Engineer: The binder covers a patch of helices, strands and loops, rich in aromatic side chains, on a DUF6876 domain-containing protein.

The target sequence is: MNSAKEIKDNLNLFTGTEHYYQHPFGIMYTDGIKFLADSCACYWLIDAVASWQYDEKVKQEEFQVYKLKVNEDKSAILNIEDGNYNIIQTQEIDFTDFPLEEIQLWFTNNVLYLPSEH

The starting antibody Fv is: VH: EVQLVQSGAEVKKPGASVKVSCKASGYTFTNYVIHWVRQAPGQGLEWIGYIAPFNGLTTYARKFQGRVTMTADTSTSTVYMELSSLRSEDTAVYYCARYSYEAETPFAYWGQGTLVTVSS VL: DVQVTQSPSSLSASVGDRVTITCRSSQSLSFKGVVANLSWYLHKPGKAPQLLIYEATTLASGVPDRFSGSGSGTDFTLTISSLQPEDFATYYCQQTSSLPLTFGQGTKVEIK

A model of the two together, with the target as the first chain:
């Protein structure tokens, strides 16, 4: 597993995508998201985004922002925002060994992607 | 290390309900969805639906809509699948599965199965 | 709903034979730039299914490399390059591109 610095540095290299990957719940994600999931062992985060598309508030938003913040005690909060910084749903995470303090993901047109890939 | 342990076999009469449990261990229960799949004697695998413990959302195959209810108890890391109005064709082995994957170490973890027999 | 249909329903083969099983979906699971979400499982009586292949071509960890997957669009193939005695089982394809998730009807492989 790469260091957090190596992961962050490599995330910046994803400015578009060559491939789209399908999640079983019918969303897609990009090369950058696949790299994140592999590097951080965080396929559960993709699962979470996919599941939240069945929530009435979340599915109505054309542009969604997912902000994961990991606390010092290894608990975490995943906030789901509309494009105007309003939190529309929150997922509390009892424990994660996600190696970064935070990450932000974007979701539009049924695709989960890194902000740098927009 | 990841384990899904299901409740034991059940014998039910037509019209009754059955509730099968699936206790998870070895991972952060609230991060992953649990699917349910069944196999009737001499038949293939059939997807029933899933539950996401972290938000309580469920999706059921159309065939089971109205007869199946899935719930999660995060305090015990256990999911339940209840199937009502049982018919003889509901006789099957029922599996819970944590279906997730990674490029290097895909995880397809299944419970041991629970035989449900519906007989008059 | 997306249906997947396997062929053949059963087959008999000898140890060492090359075996192919096909899976056809009612709708395309891939198009330009999209990785097909098609999985293959091995299932033996009294045991839970075992994942062999995911994303159409990717070998699951711990699965012997005699297993391989290929195909795109609507047509997919599982190949066992040299059949072993432990490969006697029923094989299933599964699409996971859209709900409801659907399995093929299965292919029983008998070693003789």
């Amino acid at each position: 597993m790469n260091s957090a610095k190596e992961i962050k540095d490599n995330l910046n290299l994803f400015t578009g995508t060559e491939h789209y990957y399908q999640h079983p719940f019918g969303i897609m994600y990009t090369d950058g998201i696949k790299f994140l999931a592999d590097s951080c062992a965080c396929y559960w985060l993709i699962d979470a985004v996919a599941s939240w598309q069945y929530d009435e508030k979340v599915k109505q938003e054309e542009f969604q922002v997912y902000k994961l913040k990991v606390n010092e005690d290894k608990s975490a909060i995943l906030n789901i925002e509309d494009g105007n910084y309003n939190i529309i749903q929150t997922q509390e995470i009892d424990f994660t060994d996600f190696p970064l303090e935070e990450i932000q993901l974007w979701f539009t047109n049924n695709v989960l992607y890194l902000p740098s890939e927009h | 290390e990841v384990q899904l342990v299901q409740s034991g076999a059940e014998v039910k009469k037509p019209g009754a309900s059955v509730k099968v449990s699936c206790k998870a261990s070895g991972y952060t229960f609230t991060n992953y969805v649990i699917h349910w799949v069944r196999q009737a004697p001499g038949q293939g695998l059939e997807w029933i639906g899933y539950i996401a413990p972290f938000n309580g959302l469920t999706t059921y195959a159309r065939k089971f809509q109205g007869r199946v209810t899935m719930t999660a108890d995060t305090s015990t890391s256990t999911v339940y699948m209840e199937l009502s109005s049982l018919r003889s064709e509901d006789t099957a082995v029922y599996y819970c599965a944590r279906y997730s994957y990674e490029a290097e170490t895909p995880f397809a973890y299944w419970g041991q199965g629970t035989l449900v027999t519906v007989s008059s | 709903d997306v249906q997947v249909t396997q062929s053949p329903s059963s087959l008999s083969a000898s140890v060492g034979d090359r075996v192919t099983i096909t899976c056809r979906s009612s709708q395309s699971l891939s198009f330009k730039g999209v990785v097909a979400n098609l999985s293959w499982y091995l299932h033996k009586p009294g045991k839970a299914p075992q994942l062999l292949i995911y994303e159409a071509t990717t070998l699951a960890s711990g699965v012997p490399d005699r297993f391989s997957g290929s195909g795109s669009g609507t047509d997919f193939t599982l190949t066992i390059s040299s059949l072993q005695p432990e490969d006697f089982a029923t094989y299933y394809c599964q699409q996971t591109s859209s709900l409801p998730l659907t399995f093929g009807q299965g292919t029983k492989v008998e070693i003789k």

How do they meet?

Analyst: VH covers the target's F25 and the helical face from Y43 to Y54, while VL follows target Y20 to P24. Numbering is sequential along each chain, not by an antibody scheme. Every structure and outcome here is a computer prediction, with nothing measured in a lab. Each candidate is compared with its parent, the best design so far.

Engineer: Briefly, what does VH Y101F do to binding?

Analyst: It's predicted to impair it. This CDR-H3 tyrosine hydrogen-bonds to the target's Q22 backbone and rests against P24 and Y43. Phenylalanine keeps only Y43, suggesting that the hydroxyl anchors the ring. Tyrosine stays.

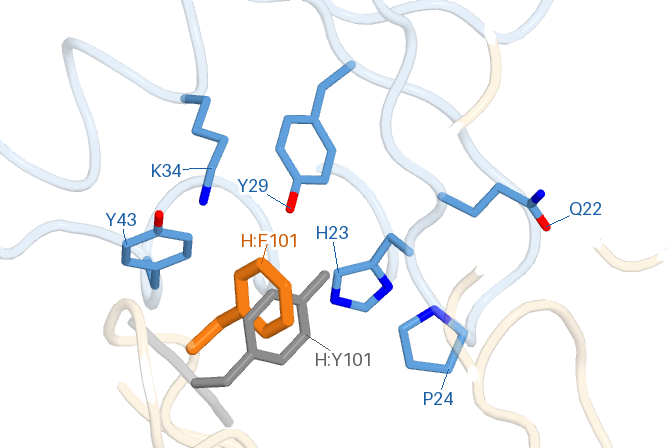
VH Y101F near target Q22, P24 and Y43, with the old side chain gray, the new one orange and target residues blue. In every panel, a dashed line is a polar contact in that particular model; a bond that most other predictions lack is treated as absent in the text.

Engineer: Is binding better after VL T96D, or not?

Analyst: Not better; it's modelled as about unchanged, so the parent stands. In CDR-L3, threonine and aspartate both lie against target P24, and the added charge finds no evident partner.

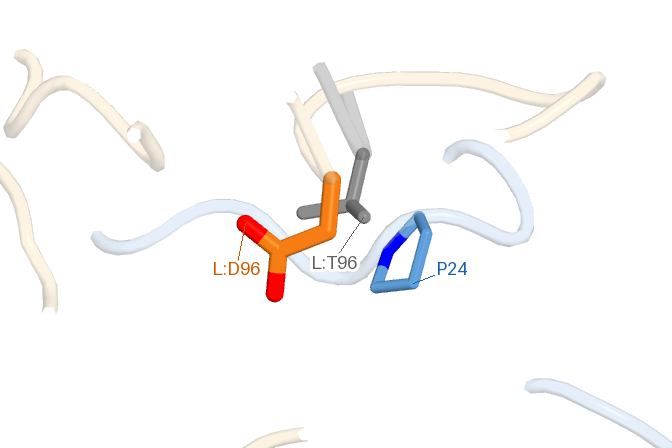
VL T96D beside target P24.

Engineer: Is the effect of VH N31F/VL L99M on affinity positive, negative, or null?

Analyst: Negative, as predicted values go, and neither mutation is kept. In CDR-H1, phenylalanine retains target W44 and adds I93 and T96. In CDR-L3, methionine retains target F25 and adds packing and a backbone hydrogen bond with P24. However, hydrogen bonds from VH T28 to the target's F95 backbone and from VH N55 to target S51 disappear. Such losses may outweigh the gains, but neither mutation can be blamed alone.

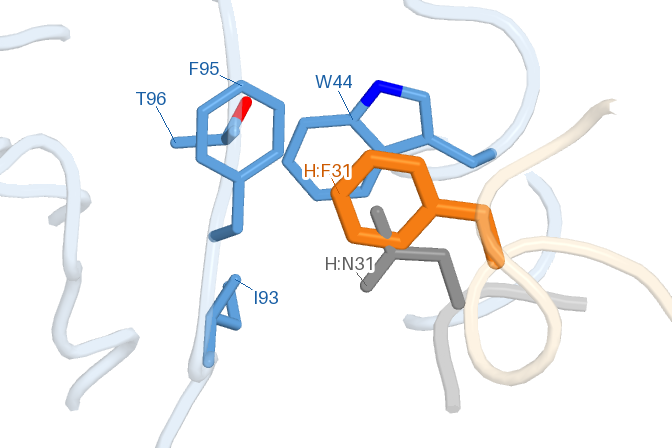
VH N31F near target W44, I93, F95 and T96.

Engineer: Is the VH F54E candidate a stronger or weaker binder than the parent?

Analyst: Far weaker, by prediction, so it's dropped. The CDR-H2 phenylalanine sits against target A48, S51 and Q91. Glutamate instead hydrogen-bonds to target W44, T96 and the D97 backbone. The binder shifts, and VH N31 and Y32 lose target W44. A charged group seems a poor substitute for a ring covering the small A48 and S51 side chains.

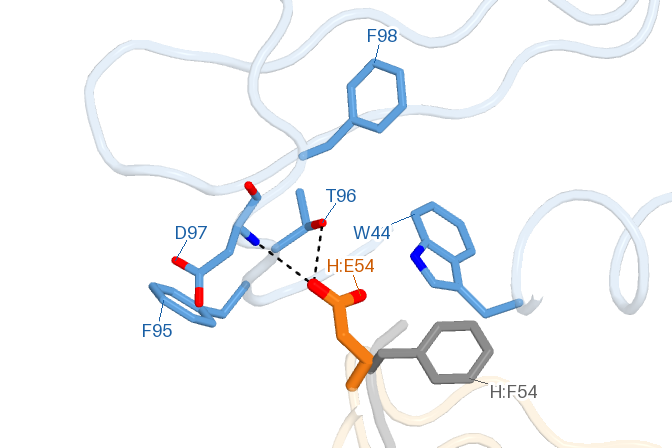
VH F54E near target W44, T96 and D97, with the old binder laid onto the new pose.

Engineer: Will VH L57V let the binder engage the target more strongly?

Analyst: No, less strongly in the model. This CDR-H2 leucine spans target Y54 and D55, whereas valine reaches only Y54. VH N55 also loses its bond to target S51. Leucine's extra length probably matters, and it stays.

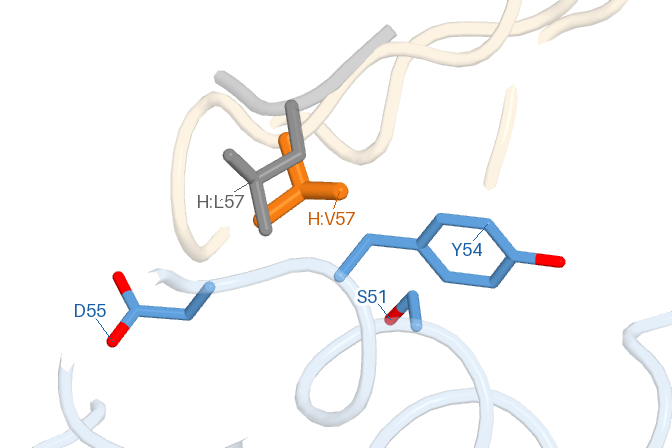
VH L57V near target S51, Y54 and D55.

Engineer: Is binding preserved in the VL V35N candidate?

Analyst: No, predicted binding is reduced. In CDR-L1, valine leans on target Y21 while its backbone hydrogen-bonds to Y20 and Q22. Asparagine makes no lasting contact, and the salt bridge from VL E55 to target K34 goes too. Valine may help seat the loop, and it's retained.

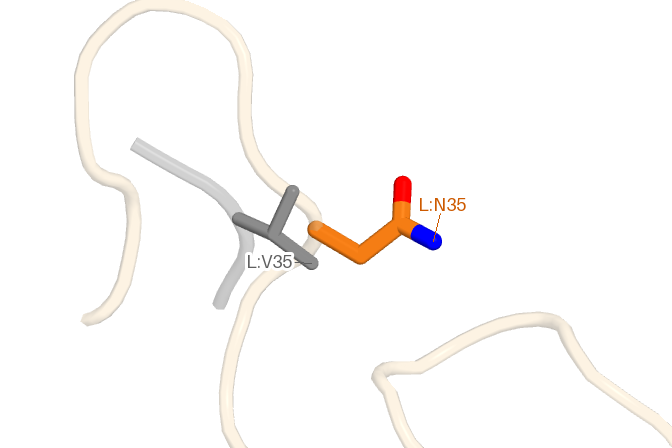
VL V35N, with the old binder laid onto the new pose and no target residue near enough to draw.

Engineer: Briefly, VL V35L and binding?

Analyst: It's expected to impair it, so valine remains. Leucine also loses valine's contacts and the salt bridge, and VL G33 loses its backbone bond to target Y20. Hydrophobicity alone apparently isn't enough; valine's compact, beta-branched shape may be what both replacements lack.

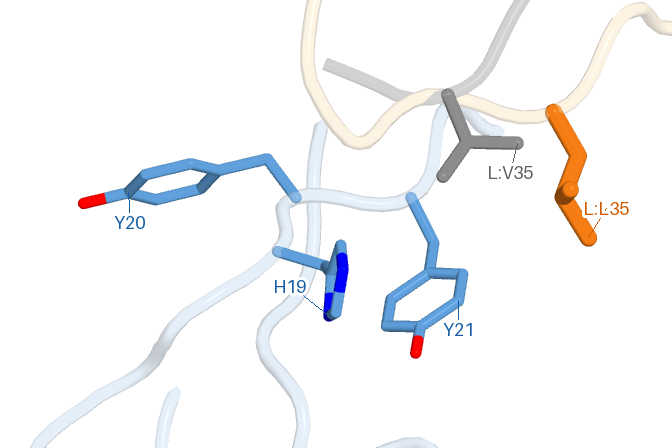
VL V35L near target H19, Y20 and Y21.

Engineer: Is binding better after VL T96S, or not?

Analyst: Better, yes, in the prediction, and this becomes the parent. Serine only grazes target H23 and P24, where threonine presses on P24, but VL L101 now meets that proline. Removing a methyl group may let the loop settle in a way the larger aspartate doesn't.

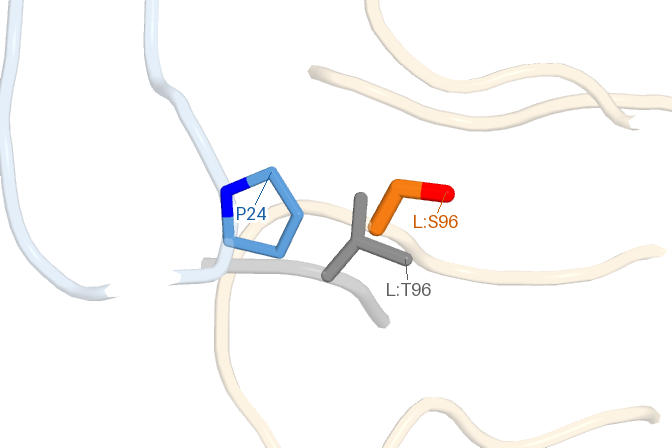
VL T96S beside target P24.

Engineer: Is the effect of VH N31Q/E104P on affinity positive, negative, or null?

Analyst: The computed effect is positive, and both mutations carry forward. Glutamine keeps target W44, reaches I93 and hydrogen-bonds to T96. In the parent's CDR-H3, glutamate hydrogen-bonds to target H23 and touches Y29, Y43 and I46, but lies near the similarly charged D47. Proline keeps only Y43, while VH V33 and Y99 gain contact with target D47. Either the added reach or relief of repulsion could help; this candidate doesn't separate them.

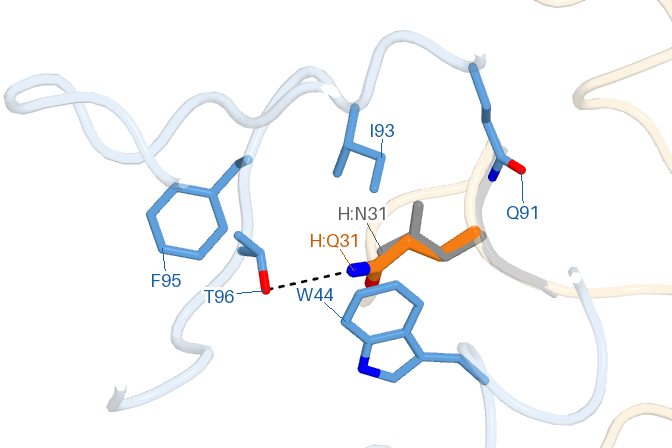
VH N31Q near target W44, I93 and T96.

Engineer: Is VH P104G a stronger or weaker binder than the parent?

Analyst: Neither; it's modelled about on par, and proline stays. Glycine only brushes target Y43, so proline's packing there and its rigidity both seem dispensable.

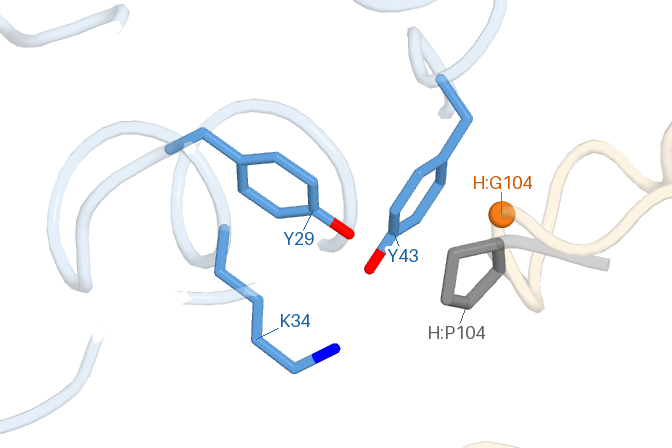
VH P104G near target Y29, K34 and Y43.

Engineer: Will VH N55S let the binder engage more strongly?

Analyst: No, about as strongly, by prediction, so asparagine stays. At this CDR-H2 position, serine keeps target W52 but loses the hydrogen bond to S51. That bond may be expendable, or a new one from VH T30 to the target's D94 backbone may compensate.

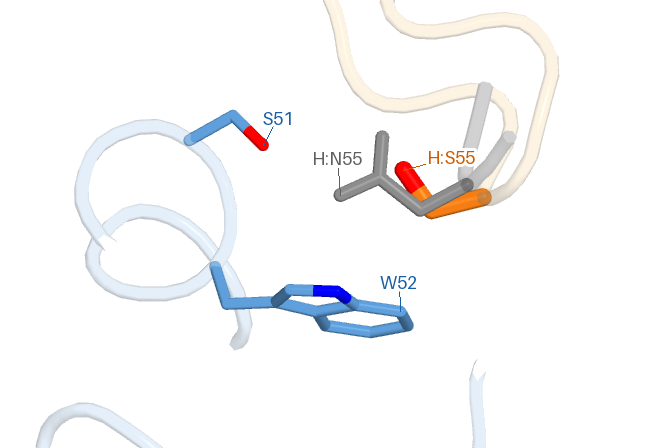
VH N55S beside target S51 and W52.

Engineer: Is binding preserved with VL S97Q?

Analyst: Yes, essentially preserved in the model, and the parent stands. The CDR-L3 serine hydrogen-bonds to target Q22, whereas glutamine merely skims Q22, H23 and P24. Other contacts lapse too, so the contacts don't explain the tie.

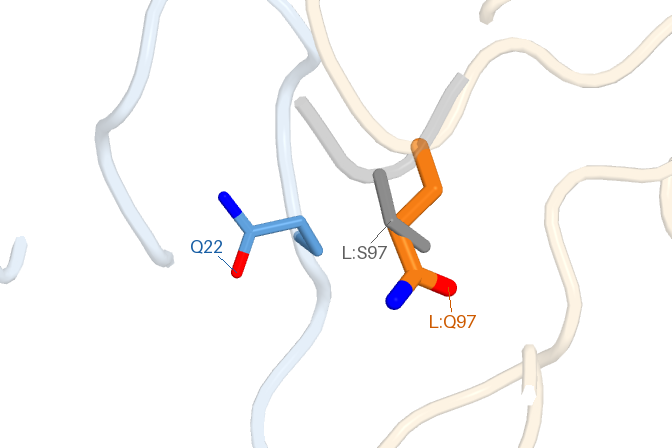
VL S97Q beside target Q22.

Engineer: Briefly, VH N55W and binding?

Analyst: It's predicted to impair it severely, and it's discarded. Tryptophan trades the hydrogen bond for packing across target A48, S51, W52 and Q91, largely the patch VH F54 occupies. VH F54 loses target S51, and VH L57 loses target D55. Since serine is tolerated, crowding is the likelier cause than the missing bond.

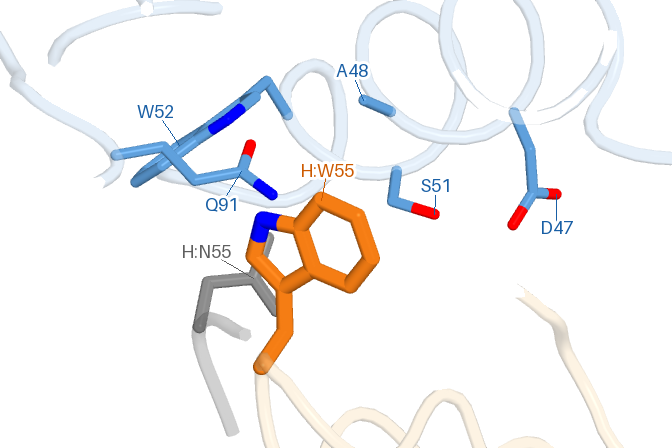
VH N55W near target A48, S51, W52 and Q91.

Engineer: Is binding better after VL S97F, or not?

Analyst: Better, yes, as computed, and it's kept. Phenylalanine lies against target Q22 and hydrogen-bonds to it through the binder's backbone. CDR-L1 exchanges contacts: VL L29 and G33 lose backbone bonds, while VL F31 gains target Y20 and VL V34 gains target H19 and Y21. The ring may encourage packing that serine and glutamine don't.

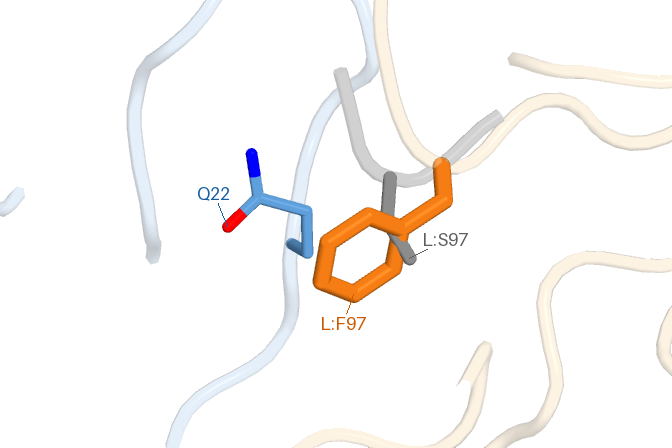
VL S97F beside target Q22.

Engineer: Which design is best overall?

Analyst: The one carrying VH N31Q/E104P and VL T96S/S97F. It's predicted to bind far better than the start, with a confidently modelled interface.

Its sequence is: VH: EVQLVQSGAEVKKPGASVKVSCKASGYTFTQYVIHWVRQAPGQGLEWIGYIAPFNGLTTYARKFQGRVTMTADTSTSTVYMELSSLRSEDTAVYYCARYSYEAPTPFAYWGQGTLVTVSS VL: DVQVTQSPSSLSASVGDRVTITCRSSQSLSFKGVVANLSWYLHKPGKAPQLLIYEATTLASGVPDRFSGSGSGTDFTLTISSLQPEDFATYYCQQSFSLPLTFGQGTKVEIK

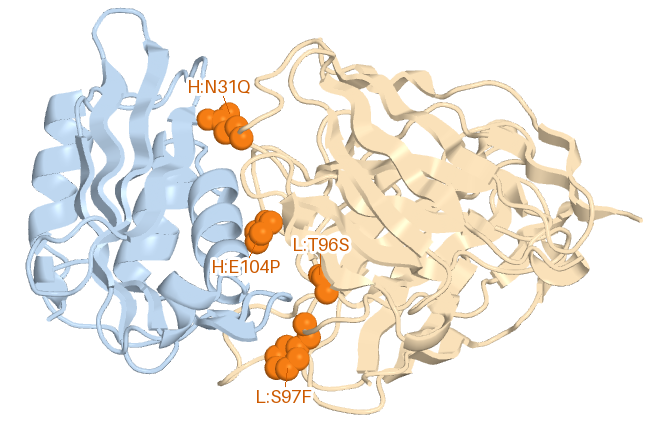
The final complex, with the target pale blue, the binder pale orange and side chains that differ from the start as orange spheres.

Engineer: So what does this target want from a binder?

Analyst: Along the target's A48 to D55, the predictions favor an aromatic ring at VH 54, a small polar residue at VH 55 and leucine's reach at VH 57. They favor glutamine at VH 31, by target W44 and T96, together with proline or glycine at VH 104. Target F25 stays covered by VH V33, H35 and Y50 and VL L99.

Along target H19 to P24, they favor valine at VL 35, serine at VL 96 and phenylalanine at VL 97. Tyrosine is preferred to phenylalanine at VH 101, though it isn't among the final design's main contacts.

They argue against glutamate at VH 54, bulk at VH 55, shortening VH 57 and replacing VL V35. Extra contacts at one residue are a poor guide when its neighbours lose theirs.